Client: My target is an Ecp2 effector domain-containing protein from Alternaria, possibly just one domain of it: MALYTIFFAFTLLSPLTNALPNSLPVLNTITTETWQNLRLDMHMMSIGTGIPGNPPWPEDSKSDSTIDFDVMVPAATELAKWNCQGAMANGTIMERLIDCVRYEEDGEGGLMFGMQKYDGLGERRAELSFSLWLYRNRQDGDLFVSTYSGHTAITANDAKEPTSYLTCLQGKPHDGLRCKIKSYLSVNKELVIEGSAA

My starting design is a nanobody: EVQLLESGGGLVQPGGSLRLSCAASGRTIDNFILAWFRQAPGKERELVSEIYPSLNKIYADSVKGRFTISRDNSKNTLYLQMNSLKPEDTAVYYCNAVEMTLGSRTHYWGQGTLVTVSS

Co-folded model of the target and the binder:
């Protein structure tokens, strides 16, 4: 919940009082929420599945890349846990919003996520350098759904980078990279996203 | 461009049931937030229910337990099952679809279908 910044009435001719700040600053109360990522796993296959002159990768080793994460979002009386999953062609990231699923089926509202290439640390593979966007929708009165949005950059394998939440390791041959947060190549801080009303 | 066409409205006795449909054309609406709104004569339009691509749902208090929203993405269609209808449910019911992208929200509306609940 954003803090209220409050000021001022000036009236040149109020009936009997003249000194009160009459206009609050035109500061909407900015509602913010903290969305905490609890687990983020990625399996990222290579764009190129073969080396020139070598046999191509076996078909059973070719699969889509995936992202799968859990996030806690404020609810009426407690935090609600959501699962977000996506699949994408190798060497790419998804470019549209994907809906997430609440673990508790009786909750209300919506959560969506998207990914956007992040170039703030130079050219890198998009799967290893992206902004994770979250959009939380909730009913505000009878007329419309309000959207809260926020994002953070996520990079990998350099714990000196403030954004390097992922530890990505190559597994078996032809298995690509497997990534998770809170591991030995990850920055030592919680992955949180601040959501604010649009 | 998305076009929405409601159907299924009509005259029904109190306690009866109706099922509204909203067929979308032009584009698939799989990733849209879909909703039903209603407007009774002389009143403001109000949310009845909405459904997310995840199938999360919101219902107005006045219809909880009586109405069920659903979607069938293979048919590009939104539904509203209305049971235990009351005279106060009489209204024009509107289909709404919202496209969310990184940086924009676009609302699409149908033209409405009339539901009349009376003896």
């Amino acid at each position: 919940m954003a803090l209220y910044t409050i000021f001022f009435a000036f009236t040149l001719l109020s009936p009997l009082t003249n000194a009160l700040p009459n206009s609050l600053p035109v500061l909407n109360t900015i509602t913010t929420e903290t969305w905490q990522n609890l687990r983020l796993d990625m399996h990222m296959m290579s764009i190129g599945t073969g080396i020139p002159g070598n046999p191509p990768w076996p078909e059973d080793s070719k699969s889509d890349s995936t992202i799968d994460f859990d996030v806690m979002v404020p609810a009426a009386t407690e935090l609600a846990k959501w699962n977000c999953q996506g699949a994408m062609a190798n060497g790419t990231i998804m470019e549209r919003l994907i809906d997430c699923v609440r673990y508790e089926e009786d909750g209300e509202g919506g959560l969506m996520f998207g990914m956007q290439k992040y170039d703030g640390l130079g050219e890198r593979r998009a799967e290893l350098s992206f902004s994770l966007w979250l959009y939380r929708n909730r009913q505000d009165g009878d007329l419309f759904v309000s959207t809260y949005s926020g994002h953070t950059a996520i990079t990998a394998n350099d714990a000196k980078e403030p954004t390097s939440y992922l530890t990505c390791l190559q597994g078996k041959p032809h298995d690509g990279l497997r990534c998770k947060i809170k591991s030995y190549l990850s920055v030592n801080k919680e992955l949180v996203i601040e959501g604010s009303a649009a | 461009e998305v076009q929405l066409l409601e159907s299924g409205g009509g005259l029904v006795q109190p306690g009866g049931s109706l099922r509204l449909s909203c067929a979308a054309s032009g584009r698939t609406i799989d990733n849209f937030i879909l909703a039903w709104f209603r407007q009774a004569p002389g009143k403001e339009r109000e949310l009845v229910s909405e459904i997310y691509p995840s199938l999360n749902k919101i219902y107005a208090d006045s219809v909880k337990g009586r109405f069920t929203i659903s979607r069938d993405n293979s048919k590009n269609t939104l539904y509203l099952q209305m049971n235990s209808l009351k005279p106060e449910d009489t209204a024009v019911y509107y289909c709404n679809a919202v496209e969310m992208t990184l940086g924009s929200r676009t609302h699409y509306w149908g033209q409405g279908t009339l539901v009349t609940v009376s003896s």

How does it sit?

Consultant: Every structure here is computed, and every verdict on binding comes from a prediction about the interface, not a measurement. Numbering runs sequentially along each chain, not by an antibody scheme.

In the binder's CDR2, Tyr52 lies on the target's Gly109 and Gly110, and Ser54 hydrogen-bonds to target Asp99. In CDR3, Met100 and Leu102 cover a hydrophobic patch formed by the target's Leu97, Met112, Trp133 and Tyr135. Framework Lys64 makes a salt bridge with target Glu108.

Client: What does R105Q do in round one?

Consultant: Predicted binding is essentially unchanged, so the starting design remains the baseline. Arg105, in CDR3, rests against target Thr147. Glutamine is shorter and neutral, and the tie suggests the charge matters little, though the variant has no reliable pose to inspect.

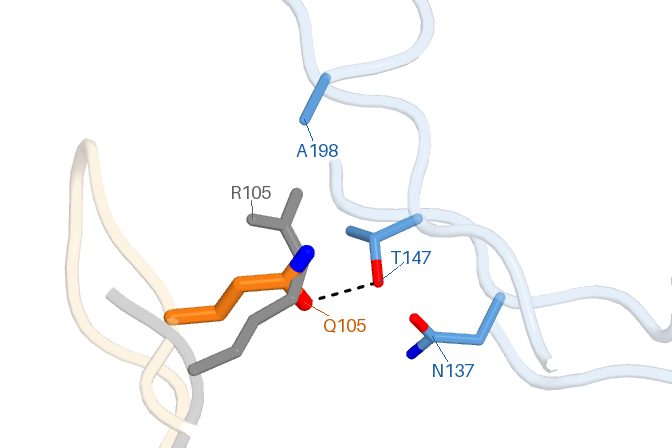
R105Q near target Asn137, Thr147 and Ala198, with the old side chain gray, the new one orange and target residues blue. In every panel, a dashed line is a polar contact in that particular model; the text follows the consensus of the predictions, so the two can differ.

Client: And N31R/N56D/R105Q?

Consultant: That comes out behind in the prediction. Asn31 in CDR1 only grazes target Arg96, while Asn56 in CDR2 leans on target Trp82. Arginine at 31 might repel Arg96, but the placement is uncertain and no single substitution can be blamed.

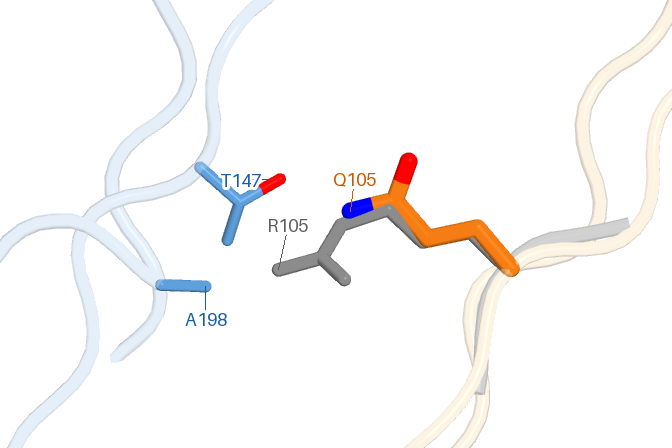
R105Q laid onto the baseline pose, beside target Thr147 and Ala198.

Client: What about N56D/T101A?

Consultant: Predicted binding is weaker. Thr101 in CDR3 only skims the target's Leu97 and Tyr135, and the model cannot place the variant with confidence. Both setbacks share Asp56, but each includes other changes.

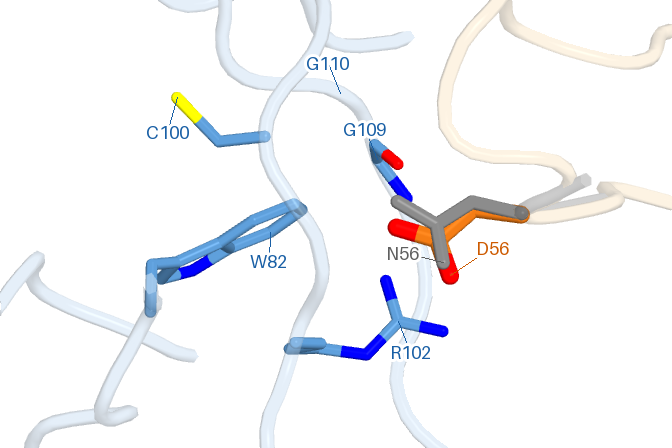
N56D laid onto the baseline pose, near target Trp82, Arg102 and Gly109.

Client: How does E50S/S54T fare?

Consultant: It is less likely to bind, by the model. Both sit in CDR2: Glu50 brushes target Val145, while Ser54 hydrogen-bonds to the target's Asp99 and Cys100 backbone. Threonine's extra methyl could crowd that spot, or the lost acid could matter. No dependable pose separates those explanations.

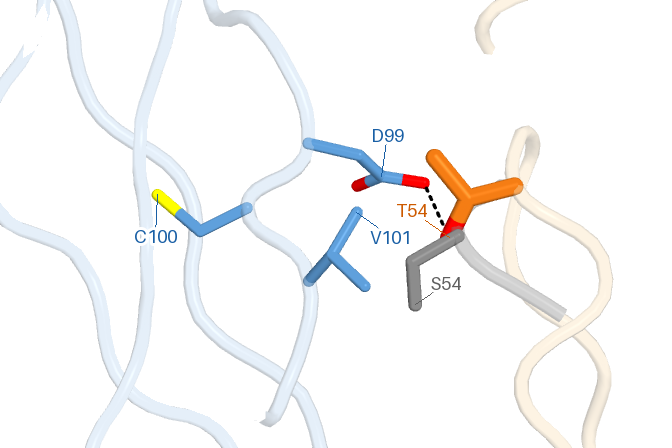
S54T beside target Asp99, Cys100 and Val101.

Client: Next is Y52W/R105Q.

Consultant: Predicted binding is greatly improved, and this becomes the baseline. Where Tyr52 lay on two glycines, the broader Trp52 spans the target's Gly110, Leu111, Met112, Arg136 and Asn137. Gln105 hydrogen-bonds to target Ser146 and Thr147.

The pose shifts too. Binder Phe37 and Glu50 engage target Arg138, the latter through a salt bridge, and binder Pro53 meets target Met112. Since R105Q alone made no difference, I infer that tryptophan drives the gain, perhaps helped by glutamine in the new pose.

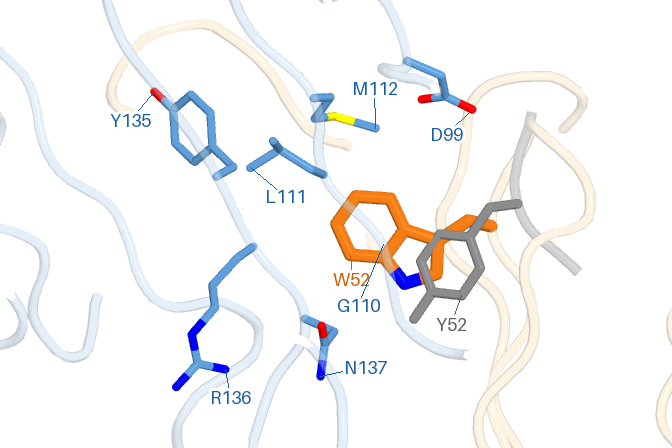
Y52W among target Gly110, Leu111, Met112, Arg136 and Asn137.

Client: What happens with W52Y/Q105Y?

Consultant: It falls far behind in the prediction, with no clear pose. It gives up both the broad Trp52 ring and the Gln105 amide that bonds to target Ser146 and Thr147. That fits the case for tryptophan, although a bulky Tyr105 may also hurt.

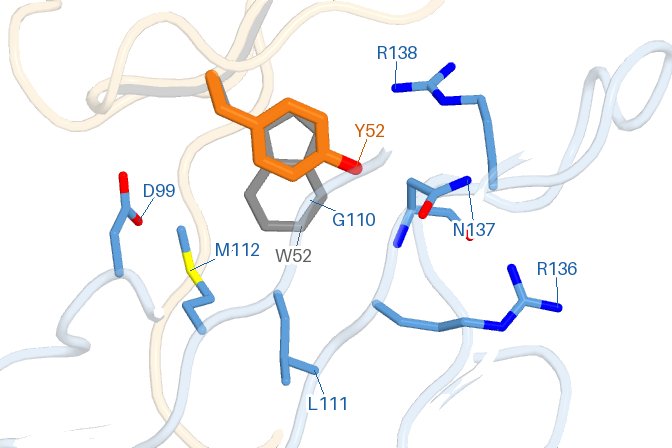
W52Y laid onto the baseline pose, near target Leu111, Met112 and Arg136.

Client: And K57R/V98I/T101V?

Consultant: Predicted binding is much weaker, conservative as these look. Positions 57 in CDR2 and 101 in CDR3 stay at the fringe, but Ile98 in CDR3 loses valine's contact with target Ser146. Hydrogen bonds from binder Asn56 and Tyr59 to the target's Gly109 and Glu108 also vanish. CDR2 may be less well seated, though which substitution causes that is unclear.

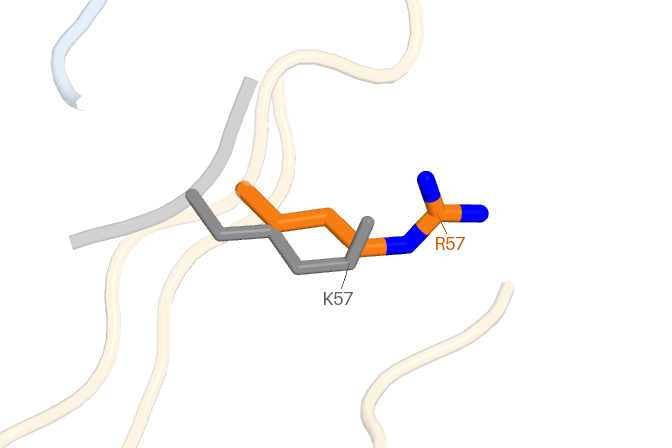
K57R, with no target residue close enough to be drawn.

Client: What about N56D/G103L?

Consultant: This pair is more likely to bind, by the model, and is carried forward. Asp56 trades a hydrogen bond to the target's Gly109 backbone for contact with target Trp82 and a salt bridge to target Arg102. In CDR3, Leu103 adds a hydrophobic side chain against target Trp133, while binder Leu102 takes over Gly103's backbone bond to target Tyr135. Either substitution could be responsible, and Asp56's earlier setbacks came on a different baseline.

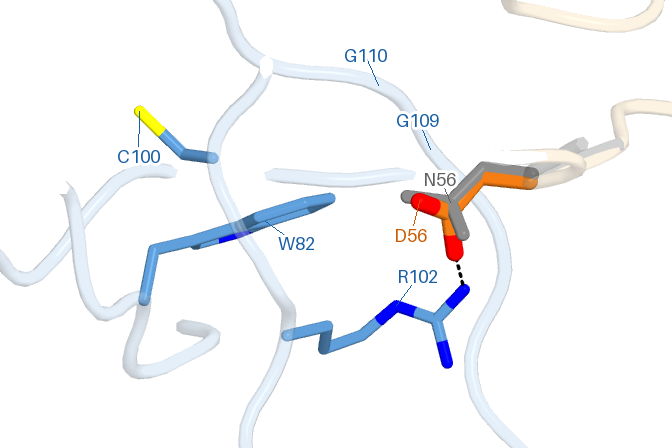
N56D near target Trp82, Arg102 and Gly109.

Client: How about I58L/H107N?

Consultant: Predicted binding is sharply reduced, and the pose becomes uncertain. Ile58 in CDR2 fits against the target's Gly109 and Asn137. His107 in CDR3 lies on target Phe144 and Val145, bonding to the latter's backbone. Both contacts are altered, so this round cannot tell them apart.

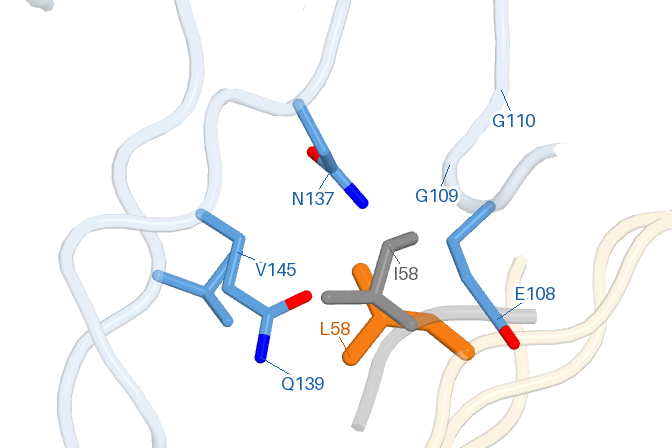
I58L near target Gly109, Asn137 and Gln139.

Client: And S54G/V98L/H107N?

Consultant: It comes out ahead in the prediction and is the new baseline. Gly54 keeps the backbone hydrogen bond to target Asp99, so serine's side chain appears dispensable. Leu98 stays on target Val145, which binder Asn96 now touches too. Asn107, smaller but still polar, preserves the bond to that valine's backbone. These modest changes don't single out a cause.

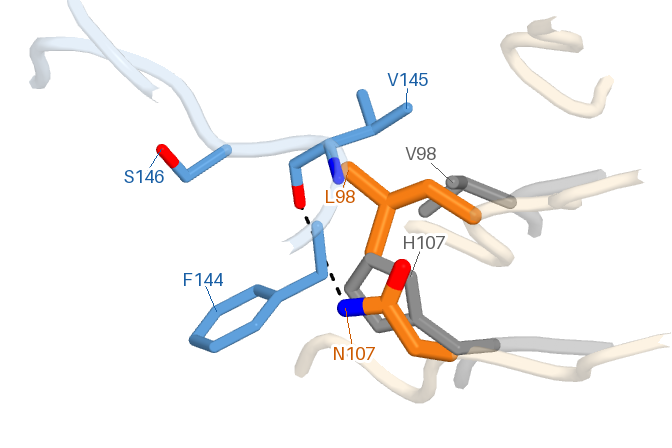
H107N and V98L beside target Phe144, Val145 and Ser146.

Client: What does P53W/L103N/N107E do?

Consultant: It is far less likely to bind, by the model, and has no trustworthy pose. Tryptophan may be too large where Pro53 meets target Met112. Asparagine puts a polar group against target Trp133, and glutamate lacks the amide donor that Asn107 can offer the target's Val145 backbone. Any of these could contribute.

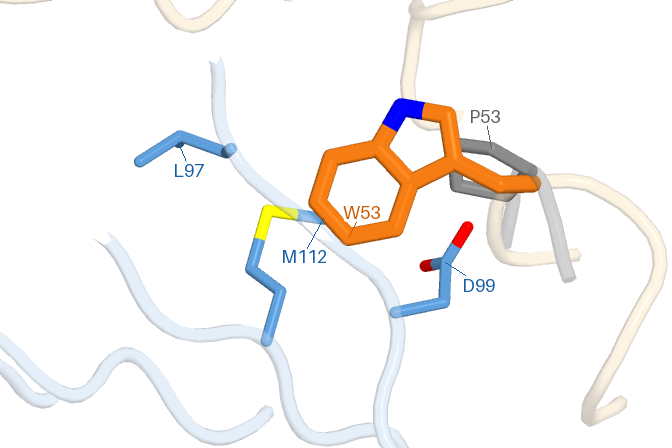
P53W laid onto the baseline pose, near target Leu97, Asp99 and Met112.

Client: And N96F/L98Y?

Consultant: Predicted binding drops steeply. Both CDR3 residues touch target Val145, and Asn96 also hydrogen-bonds to its backbone. Phenylalanine cannot make that side-chain bond, and two rings may overfill the space, though no settled pose confirms it.

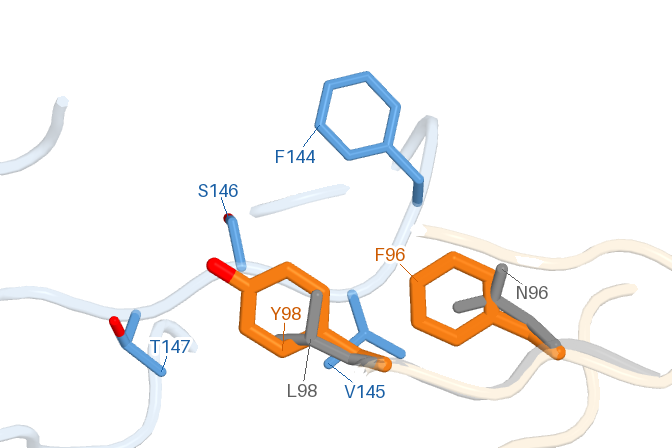
L98Y and N96F laid onto the baseline pose, beside target Phe144, Val145, Ser146 and Thr147.

Client: What about L103E by itself?

Consultant: Predicted binding is much weaker, with no reliable placement. Leucine's contact with target Trp133 is hydrophobic, and a carboxylate there probably sheds water without finding a partner. Glycine served in earlier baselines, so the charge may hurt more than the lost packing.

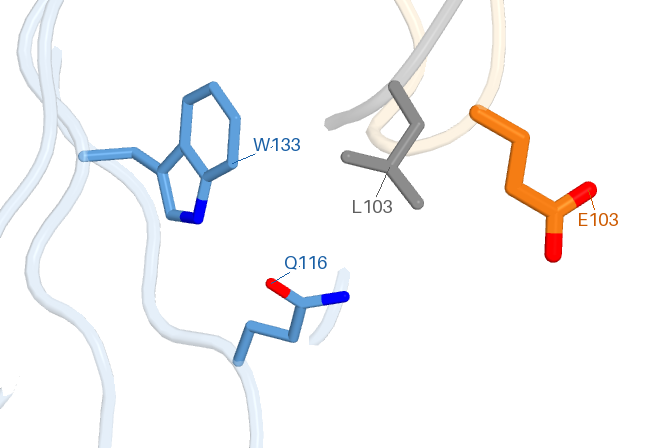
L103E laid onto the baseline pose, near target Gln116 and Trp133.

Client: And I58L alone?

Consultant: It finishes far behind in the prediction, and the model loses a definite pose. Leucine matches isoleucine in size but branches farther from the backbone, so the fit against target Gly109 and Asn137 seems to depend on shape. This substitution could also account for the I58L/H107N result.

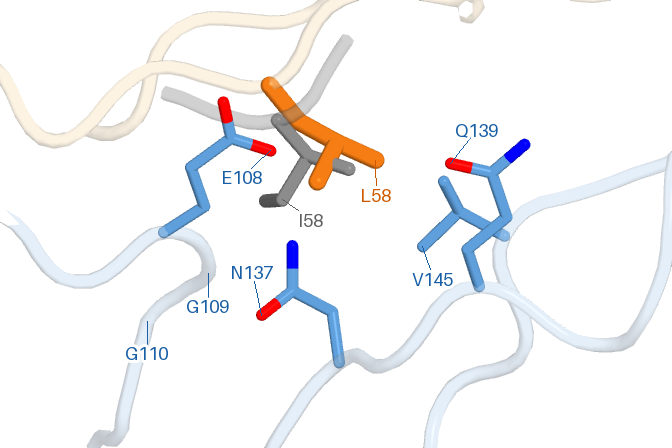
I58L beside target Glu108, Gly109 and Asn137.

Client: What does D30S do?

Consultant: The variant is much less likely to bind, by the model, and its placement is doubtful. Asp30 in CDR1 has no consistent contact with the target, so the contacts don't explain this. An effect on loop shape or overall charge is only a guess.

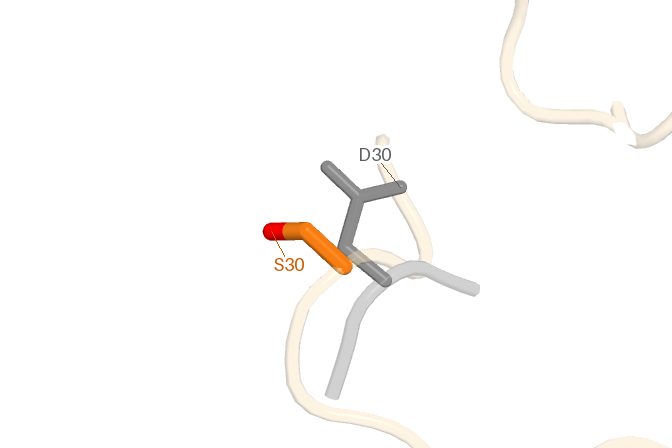
D30S, with no target residue close enough to be drawn.

Client: How does P53F/D56E/L98Y fare?

Consultant: Predicted binding is greatly reduced, with no convincing pose. Rings replace Pro53 on target Met112 and Leu98 on target Val145, while Glu56 lengthens the acid paired with target Arg102. Crowding is plausible, as with the earlier aromatics at 53 and 98, but none is tested alone.

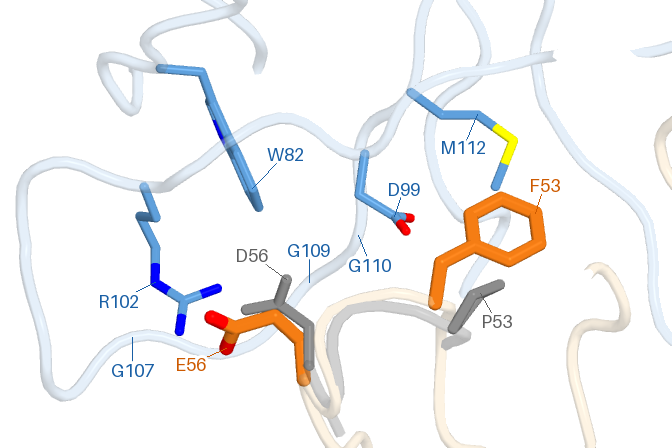
D56E and P53F laid onto the baseline pose, near target Trp82, Asp99, Arg102 and Met112.

Client: And D56G?

Consultant: Predicted binding is stronger, so this becomes the baseline. Gly56 gives up the contact with target Trp82 and the salt bridge to target Arg102, and merely grazes target Gly109. The pose shifts: binder Phe37 leaves the target's Leu143 and Phe144 for Arg138, which binder Leu47 also reaches. Binder Glu46 ends up near the like-charged target Asp140, a possible cost. I infer that glycine's small size or flexibility allows a fit worth more than the salt bridge.

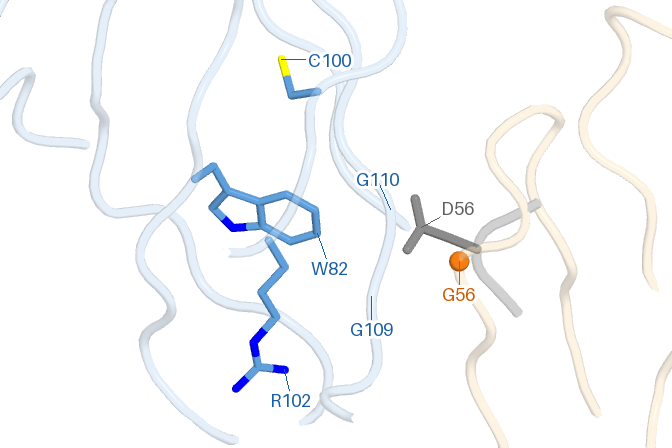
D56G near target Trp82, Arg102 and Gly109.

Client: Which design is best overall?

Consultant: That one, carrying Y52W/S54G/N56G/V98L/G103L/R105Q/H107N. Its predicted binding is far stronger than the starting design's, and its interface is modelled with confidence.

Its sequence is: EVQLLESGGGLVQPGGSLRLSCAASGRTIDNFILAWFRQAPGKERELVSEIWPGLGKIYADSVKGRFTISRDNSKNTLYLQMNSLKPEDTAVYYCNALEMTLLSQTNYWGQGTLVTVSS

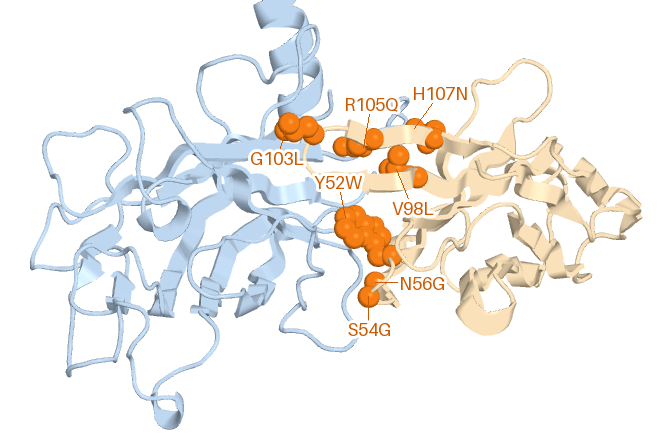
The final complex, with the target pale blue, the binder pale orange and side chains that differ from the start as orange spheres.

Client: So what does this target want from a binder?

Consultant: The predictions favor hydrophobic cover for its strands. In the binder, that means a broad tryptophan at 52 and compact Pro53 against target Met112, with Met100, Leu102 and Leu103 across the patch running from target Leu97 to Trp133. Position 58 needs isoleucine's shape against the target loop around Gly109, while glycine suits 54 and 56.

Around that core they favor matched polar partners: binder Glu50 and Asn96 for target Arg138, Lys64 for target Glu108, and the amides of Gln105 and Asn107 for target Thr147 and the Val145 backbone.

The clearest things to avoid in the binder are glutamate at 103, leucine at 58 and, for reasons unexplained, serine in place of Asp30. Aromatics at 53, 96, 98 and 105 also look unfavorable in the predictions, though that evidence comes only from combined substitutions.